Designing a minibinder against a Flavobacteriaceae protein

The target is a glycosyl transferase family 3 N-terminal domain-containing protein from Flavobacteriaceae.

Target sequence, possibly a single domain: MDTHSNILKYKHLGIYTQNENVVYMREDCHVCISEGFEALTRIRISNANKSIVASLNVLNSDILLPNEIGLSDAAAKKLNVSPNDTLYVSHLEPIESLSHVRAKIYNQKLDYSAFNEIITDIVEGDYSNIHLSAFITACAGDRLDIDEISDLTKAMIASVSK

Starting binder sequence: DKDKLEQLGKILTAYVKELEKLVEEVENKSSDEIKEAFKEFRKSLISYLEQVMKYAETKDHKEFKEAFQFLLLLALKFLQAMKEYKNQ

Predicted complex (target, then binder):
Amino acid sequence: MDTHSNILKYKHLGIYTQNENVVYMREDCHVCISEGFEALTRIRISNANKSIVASLNVLNSDILLPNEIGLSDAAAKKLNVSPNDTLYVSHLEPIESLSHVRAKIYNQKLDYSAFNEIITDIVEGDYSNIHLSAFITACAGDRLDIDEISDLTKAMIASVSK
Amino acid sequence: DKDKLEQLGKILTAYVKELEKLVEEVENKSSDEIKEAFKEFRKSLISYLEQVMKYAETKDHKEFKEAFQFLLLLALKFLQAMKEYKNQ
Repeated sequence: MDTHSNILKYKHLGIYTQNENVVYMREDCHVCISEGFEALTRIRISNANKSIVASLNVLNSDILLPNEIGLSDAAAKKLNVSPNDTLYVSHLEPIESLSHVRAKIYNQKLDYSAFNEIITDIVEGDYSNIHLSAFITACAGDRLDIDEISDLTKAMIASVSK
Repeated sequence: DKDKLEQLGKILTAYVKELEKLVEEVENKSSDEIKEAFKEFRKSLISYLEQVMKYAETKDHKEFKEAFQFLLLLALKFLQAMKEYKNQ
């Protein structure tokens, strides 16, 4: 998908949300309209070097121009943006590893490859808190055998070494 | 399985050594939140290693699995902190 048409200019708003990544866009923003982004959805914001996932807040005020995008202070710090920087907006790709989480919820045995996919997506920041809670719960109690504990341990260790 | 536990013990022992280096590194370079996440994970990893080492003798399945569950919770927090540390 061509993400260059989804370009907005960063405007510093000075909005403190503690550690929450929030993105602000106008209701009449061309990108919001063309991509069908709606409030409270999670979307990807990126520049040349970095990307983050943020929750969309839709504005209907003049604190942003239609071609501008705002970020919470936490989000702006993570992207290391300066005023007027160009930011790209995109939909989140489907998280394919969630099929493994669902399988584990139904008490199926996972192998190393499945755990590695889950851990990789977690490290990349693709999992929401709800997804993380589902994974931890799926692995609770007696739901993992010793093979699975070993494989998940190895996957977690491998992700750090990267 | 005795062979898998022995393999885990070796892997975890090596990783504890690497984690000690990382904890020392972040002590002088990072926010309190990152430092705490690394230290908590270290503590949980050492506890899990202890359970792995004695599981063949004790057969305390509940203690072993509880140590792993605690490790898993802290590992997810640690992995996110590690990504933030690498990006600063």

All structures and binding effects described here are computed predictions, and none has been measured.

1. What is the predicted binding outcome of changing the binder's isoleucine 11 to aspartate and lysine 83 to arginine? Binding improves over the starting design, making this the current lead. In helix 1, Ile11 only grazes target Lys154 and Ile157, whereas Asp11 hydrogen-bonds to target Ser150. In helix 3, Arg83 rests against target Gly125, giving up the lysine's salt bridge and backbone hydrogen bond with target Glu124. A carboxylate suits a serine hydroxyl, but the binder also shifts, so neither substitution can take sole credit.

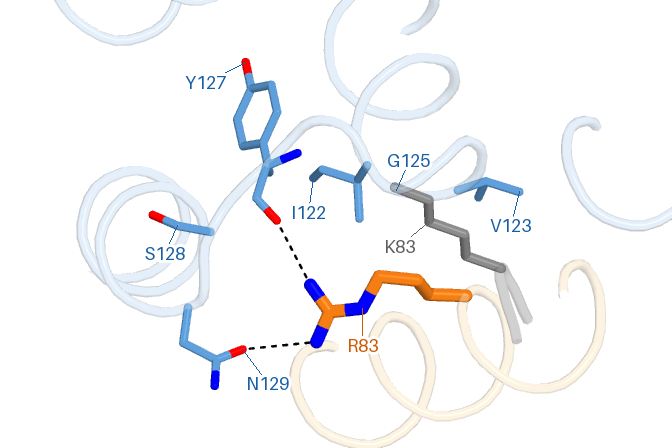
Lysine 83 to arginine, with the old binder overlaid on the new pose: old side chain gray, new one orange, and target residues, including Val123 and Gly125, blue. Here and below, any dashes link polar atoms that lie close in one sampled model; the description keeps to bonds found in a majority of the models.

2. Is the binder with leucine 22 to isoleucine and leucine 72 to threonine an improvement or a regression over the current lead? A large regression in predicted binding, so it is dropped. In the lead, Leu22 of helix 1 touches target Val160, and Leu72 of helix 3 sits against target Ile136, Cys139 and Ala140. The variant cannot be placed reliably. Threonine is shorter and more polar than leucine and may cover that nonpolar patch poorly.

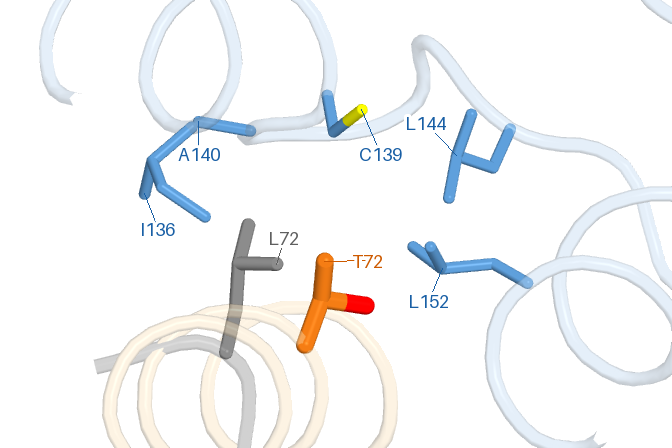
Leucine 72 to threonine, overlaid on the earlier pose beside target Ile136, Cys139 and Ala140.

3. If the binder carried leucine 8 to valine and leucine 72 to methionine, would its predicted binding get stronger? No, it is predicted to weaken sharply, and the lead stands. In helix 1, Leu8 reaches target Ile146 and Ser150, while the shorter valine makes no consistent contact. Met72 meets target Leu152 in place of Ile136, Cys139 and Ala140. Hydrogen bonds from binder Asp11 to target Ser150 and from binder Gln69 to the target's Gly141 backbone also disappear, suggesting that the disturbance spreads.

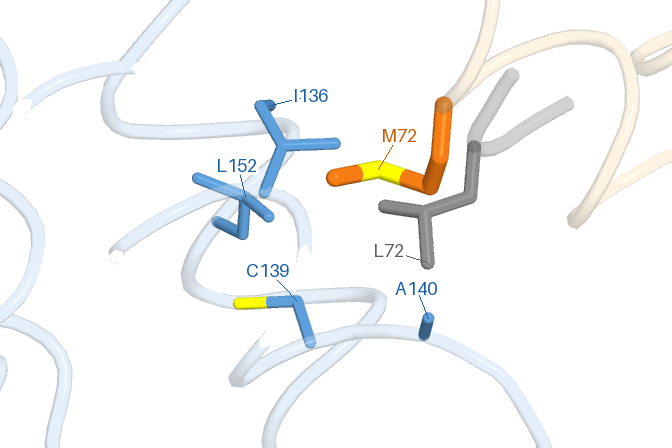
Leucine 72 to methionine, with target Ile136, Cys139, Ala140 and Leu152.

4. How does predicted binding respond to changing the binder's leucine 12 to phenylalanine and phenylalanine 68 to methionine? It is badly impaired, and neither substitution stays. The lead sets Leu12 of helix 1 against target Thr153, and Phe68 of helix 3 against target Leu144 and Ile149. No dependable arrangement emerges for the variant. A ring might crowd position 12, while flexible methionine might replace the broad face of Phe68 poorly.

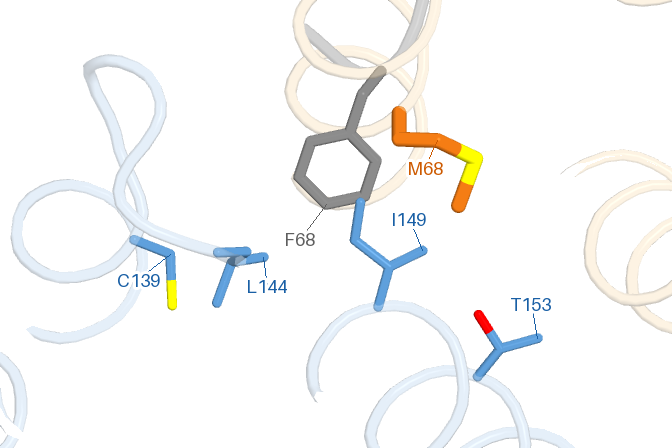
Phenylalanine 68 to methionine, with target Cys139, Leu144, Ile149 and Thr153.

5. Does changing the binder's lysine 65 to glutamate and lysine 86 to isoleucine bring an improvement or a regression? A steep predicted regression, so both helix 3 lysines remain. Lys65 forms a salt bridge with target Asp142, which glutamate would probably repel. Lys86 lies against target Val123 and Val160 and hydrogen-bonds to the target backbone at Ser159 and Lys162, bonds an isoleucine side chain cannot make. The variant's own contacts are uncertain.

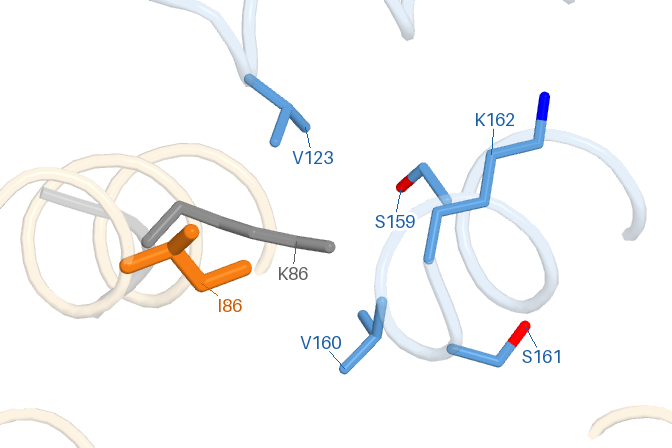
Lysine 86 to isoleucine, overlaid on the earlier pose beside target Val123, Ser159, Val160 and Lys162.

6. Would the binder hold more tightly with lysine 4 to tryptophan and phenylalanine 41 to isoleucine? No, modelled binding is much weaker, and the pair is discarded. Lys4 in helix 1 forms a salt bridge with target Asp147, and Phe41 in helix 2 contacts target Met156. Tryptophan removes the charge and isoleucine shortens the hydrophobic reach. Either could explain why the variant finds no convincing position on the target.

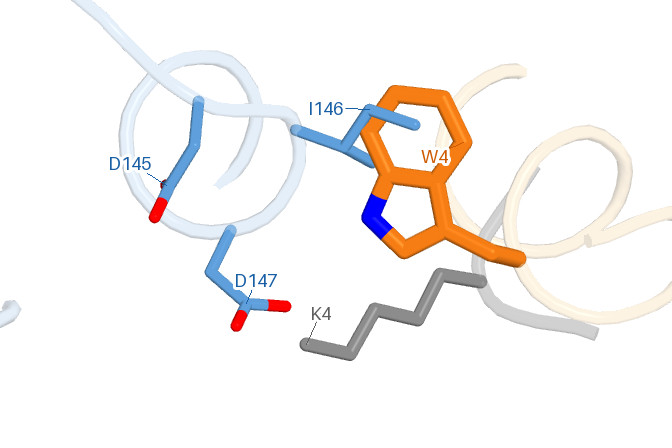
Lysine 4 to tryptophan, overlaid on the earlier pose beside target Asp145, Ile146 and Asp147.

7. What binding outcome is expected from tyrosine 15 to glutamine and leucine 19 to tyrosine in the binder's helix 1? Predicted binding is greatly impaired, leaving the lead unchanged. Tyr15 hydrogen-bonds to target Ser150 and lies across target Thr153, Lys154 and Ile157, the last of which binder Leu19 also touches. The variant's placement is unresolved, but glutamine offers less nonpolar surface, and tyrosine may be too bulky at position 19.

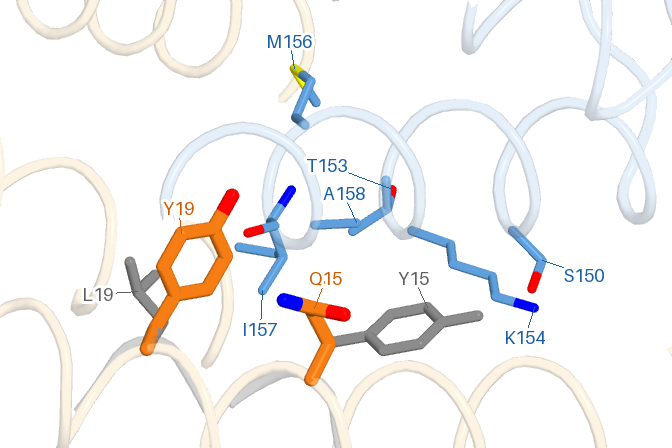
Tyrosine 15 to glutamine and leucine 19 to tyrosine, overlaid on the earlier pose beside target Ser150, Thr153 and Ile157.

8. Is a binder with lysine 4 to asparagine and aspartate 11 to histidine a step forward or back? A long step back in predicted binding, and it is set aside. The substitutions replace helix 1's partners in the salt bridge to target Asp147 and the hydrogen bond to target Ser150. Neutral asparagine cannot keep the charge pairing, and without a trustworthy model of the complex, the histidine's role is unknown.

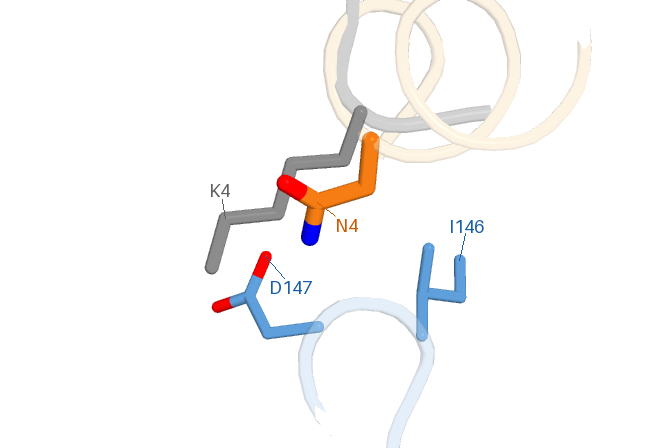
Lysine 4 to asparagine, overlaid on the earlier pose beside target Ile146 and Asp147.

9. If the binder carried phenylalanine 68 to methionine and methionine 82 to isoleucine, would binding strengthen? No, it is predicted to weaken greatly, so the lead holds. Along helix 3, Phe68 covers target Leu144 and Ile149, and Met82 covers target Val123 and Val160. Both replacements are hydrophobic, yet the variant has no reliable fit, suggesting that shape matters too. Met68 again fares poorly, though again with a companion substitution.

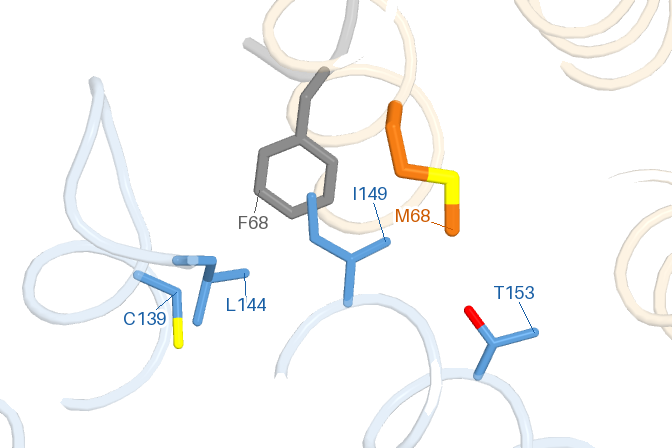
Phenylalanine 68 to methionine, near target Leu144 and Ile149.

10. What happens to predicted binding with the binder substitutions lysine 4 to asparagine and methionine 82 to serine? It is severely impaired, and neither is kept. Asparagine again removes the charge facing target Asp147, while small, polar serine is unlikely to cover target Val123 and Val160 as methionine does. These are inferences from the lead, since the variant's bound position is unclear.

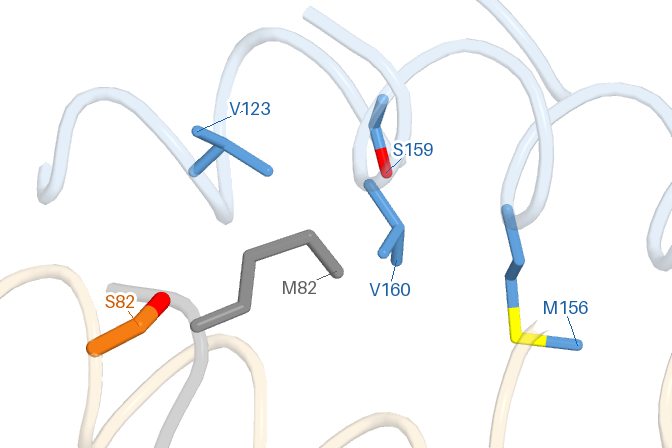
Methionine 82 to serine, with target Val123, Met156, Ser159 and Val160.

11. Is the binder with leucine 8 to methionine and phenylalanine 38 to leucine an improvement or a regression? A large predicted regression, so the lead continues. Leu8 fits against target Ile146 and Ser150, while Phe38 in helix 2 only brushes target Val160. These contacts do not readily explain why such mild substitutions leave no credible complex. Leucine's branched shape may matter at position 8, or Phe38 may support the binder's own fold.

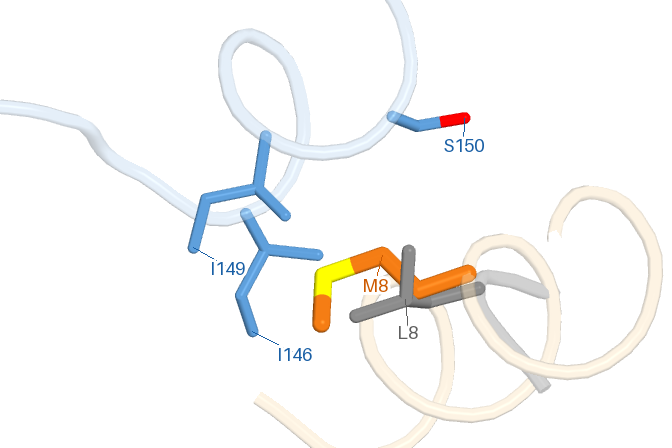
Leucine 8 to methionine, overlaid on the earlier pose beside target Ile146, Ile149 and Ser150.

12. Would leucine 73 to valine and leucine 79 to methionine, both in the binder's helix 3, strengthen binding? Yes, predicted binding gets stronger, and this becomes the current lead. Leu73 has no consistent partner, whereas Val73 meets target Ile136. Met79 keeps the leucine's contacts with target Ile119 and Met156 and trades Ile122 for Val123 and Val160, perhaps because its flexible chain spans this hydrophobic surface better. The binder also shifts: its Tyr48 gains a hydrogen bond to target Thr153, while its Asp11 and Tyr15 lose theirs to target Ser150.

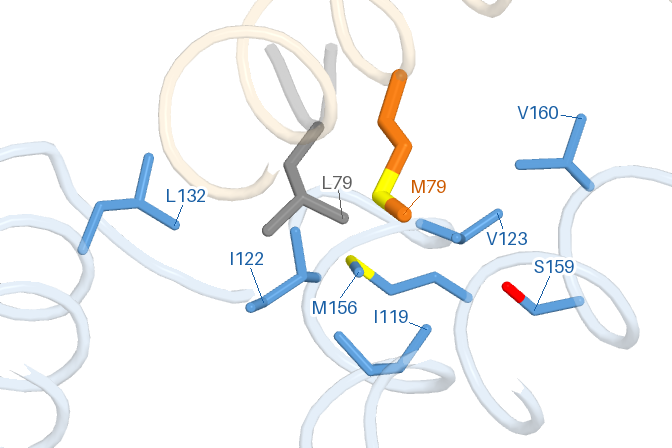
Leucine 79 to methionine, with target Ile119, Ile122, Val123, Met156 and Val160.

13. What is the expected binding outcome of changing the binder's lysine 65 to serine and leucine 72 to lysine? Computed binding is heavily impaired, and both are rejected. Serine cannot keep the salt bridge from Lys65 to target Asp142. Leu72 now lies among target Cys139, Leu152 and Met156, where burying a lysine's charge would probably be costly. The variant cannot be positioned with confidence, so its contacts offer no check on this.

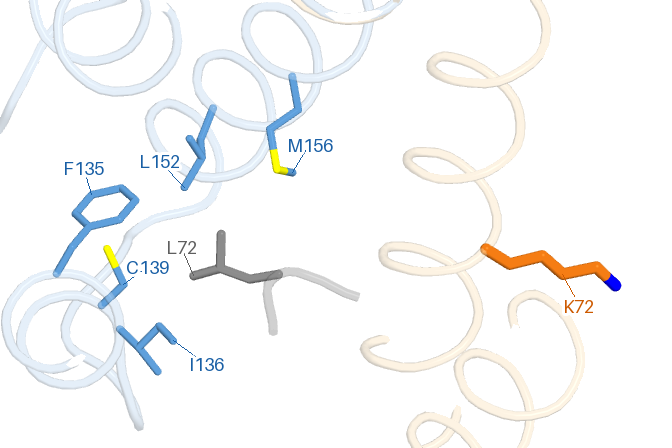
Leucine 72 to lysine, overlaid on the earlier pose beside target Cys139, Leu152 and Met156.

14. Does the binder improve or regress with leucine 72 to isoleucine and valine 73 to leucine? Predicted binding regresses sharply, so Leu72 and Val73 stay. Ile72 keeps target Leu152 but loses Cys139 and Met156, while position 73 touches target Ile136 either way. Despite some new packing elsewhere, binder Tyr48 loses its hydrogen bond to target Thr153, and binder Phe68 leaves target Met156. Branching near the backbone may suit position 72 poorly, although the reversal at 73 could contribute.

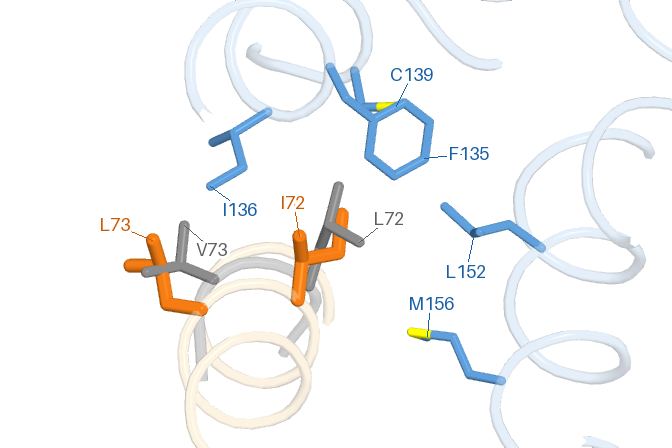
Leucine 72 to isoleucine and valine 73 to leucine, with target Ile136, Cys139, Leu152 and Met156.

15. If the binder carried leucine 8 to glutamate and phenylalanine 78 to leucine, would it bind more strongly? No, it is expected to bind far more weakly, and the lead is retained. Leu8 rests on target Ser150 and Thr153, and Phe78 in helix 3 on target Val160. No clear binding geometry emerges. Glutamate may put an unpaired charge into the interface, and leucine may fall short of the ring's reach.

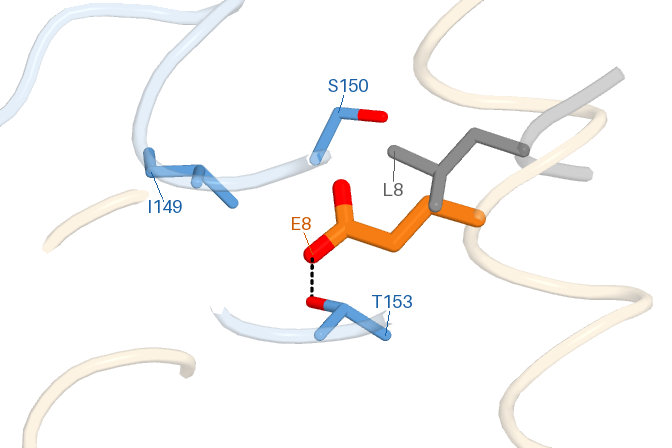
Leucine 8 to glutamate, with target Ile149, Ser150 and Thr153.

16. How does predicted binding fare with leucine 5 to phenylalanine and tyrosine 15 to leucine in the binder's helix 1? It improves, and both substitutions enter the current lead. Leu5 scarcely reaches target Ile146, whereas the larger Phe5 settles against it. Leu15 preserves the tyrosine's contacts with target Ile157 and Val160, suggesting that an aliphatic side chain suffices there. Elsewhere, binder Lys65 gains contact with target Ile149, while binder Leu72 parts from target Met156, among other losses. The ring's added packing plausibly helps, but its effect is not isolated.

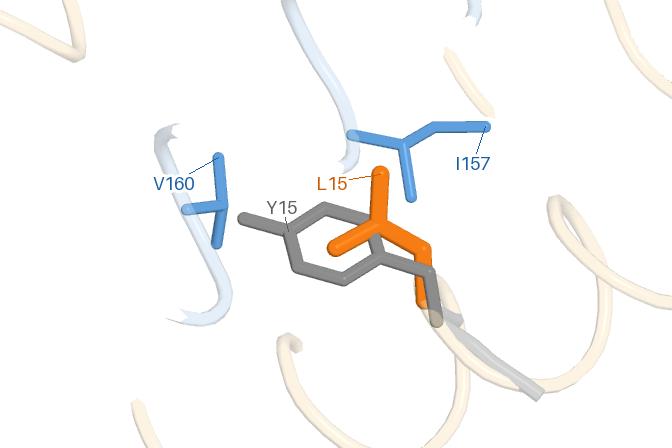
Tyrosine 15 to leucine, with the old binder overlaid on the new pose beside target Ile157 and Val160.

17. Is the binder with alanine 14 to glutamate and tyrosine 85 to glutamate an improvement or a regression? A major regression in predicted binding, so it goes no further. Neither position 14 in helix 1 nor position 85 in helix 3 has a lasting target contact before or after, so direct contacts do not explain this. The binder shifts, bringing its Arg42, Ile46 and Leu49 onto the target, while its Phe5 leaves target Ile146 and its Leu8 and Leu12 leave target Thr153. The added negative charges may act indirectly.

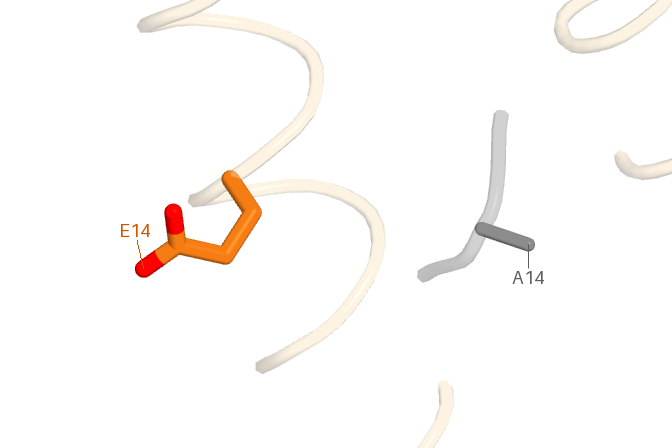
Alanine 14 to glutamate, with the old binder overlaid on the new pose and no target residue close enough to draw.

18. Would the binder's grip tighten with leucine 8 to phenylalanine and aspartate 11 to histidine? No, it is predicted to loosen greatly, and neither substitution is adopted. Phe8 keeps the leucine's contact with target Thr153 and adds Ser150, while His11, like the aspartate, only skims target Ile157. However, binder Tyr48 loses both its hydrogen bond and its packing with target Thr153, and binder Leu12 leaves target Ile157. The ring may gain its contact at its neighbours' expense.

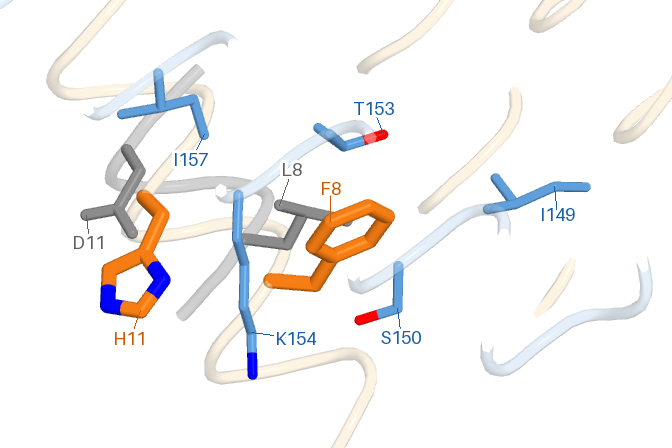
Leucine 8 to phenylalanine and aspartate 11 to histidine, with target Ser150, Thr153 and Ile157.

The best design overall comes from round 16 and is predicted to bind far better than the start. Its new residues are Asp11 and Arg83 from round 1, Val73 and Met79 from round 12, and Phe5 and Leu15 from round 16.

Final binder sequence: DKDKFEQLGKDLTALVKELEKLVEEVENKSSDEIKEAFKEFRKSLISYLEQVMKYAETKDHKEFKEAFQFLLVLALKFMQAMREYKNQ

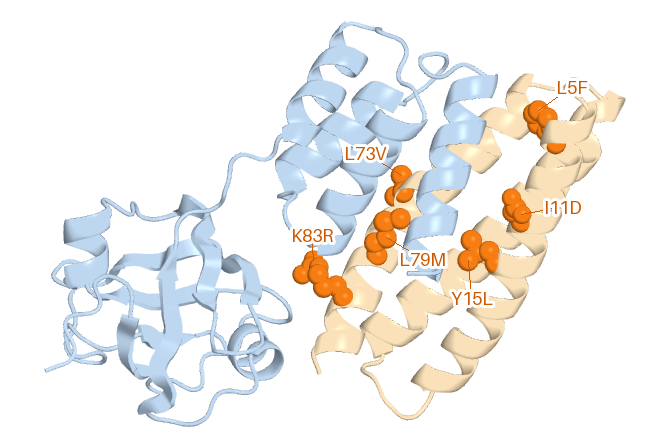
The whole final complex, with the target pale blue, the binder pale orange and the side chains that differ from the start as orange spheres.

What does this target want from a binder? The predictions favor a closely fitted hydrophobic face on helix 3. Binder Phe68 covers target Leu144, Ile149, Leu152 and Met156, and binder Leu72 meets target Cys139 and Leu152. Binder Val73 and Leu76 share target Ile136, binder Phe78 touches target Val160, and binder Met79 spans target Ile119, Ile122, Val123 and Met156. Helix 1 extends this face, with Phe5 on target Ile146 and leucines 8, 12 and 15 along target Thr153, Ile157 and Val160.

The favored design also has polar anchors: binder Lys65 pairs with target Asp142, binder Glu84 with target Lys78, binder Tyr48 with target Thr153, and binder Gln69 with the target's Cys139 backbone.

The predictions disfavor charged or polar residues at hydrophobic contacts, replacing the binder's lysines at 4, 65 and 86, and reshaping its Leu8, Leu72 or Phe68, even conservatively. Glutamates away from the interface are not necessarily harmless either. Because every round pairs two substitutions, these lessons are inferences, best supported at binder positions 8 and 72, where varied replacements for leucine all accompany much weaker predicted binding.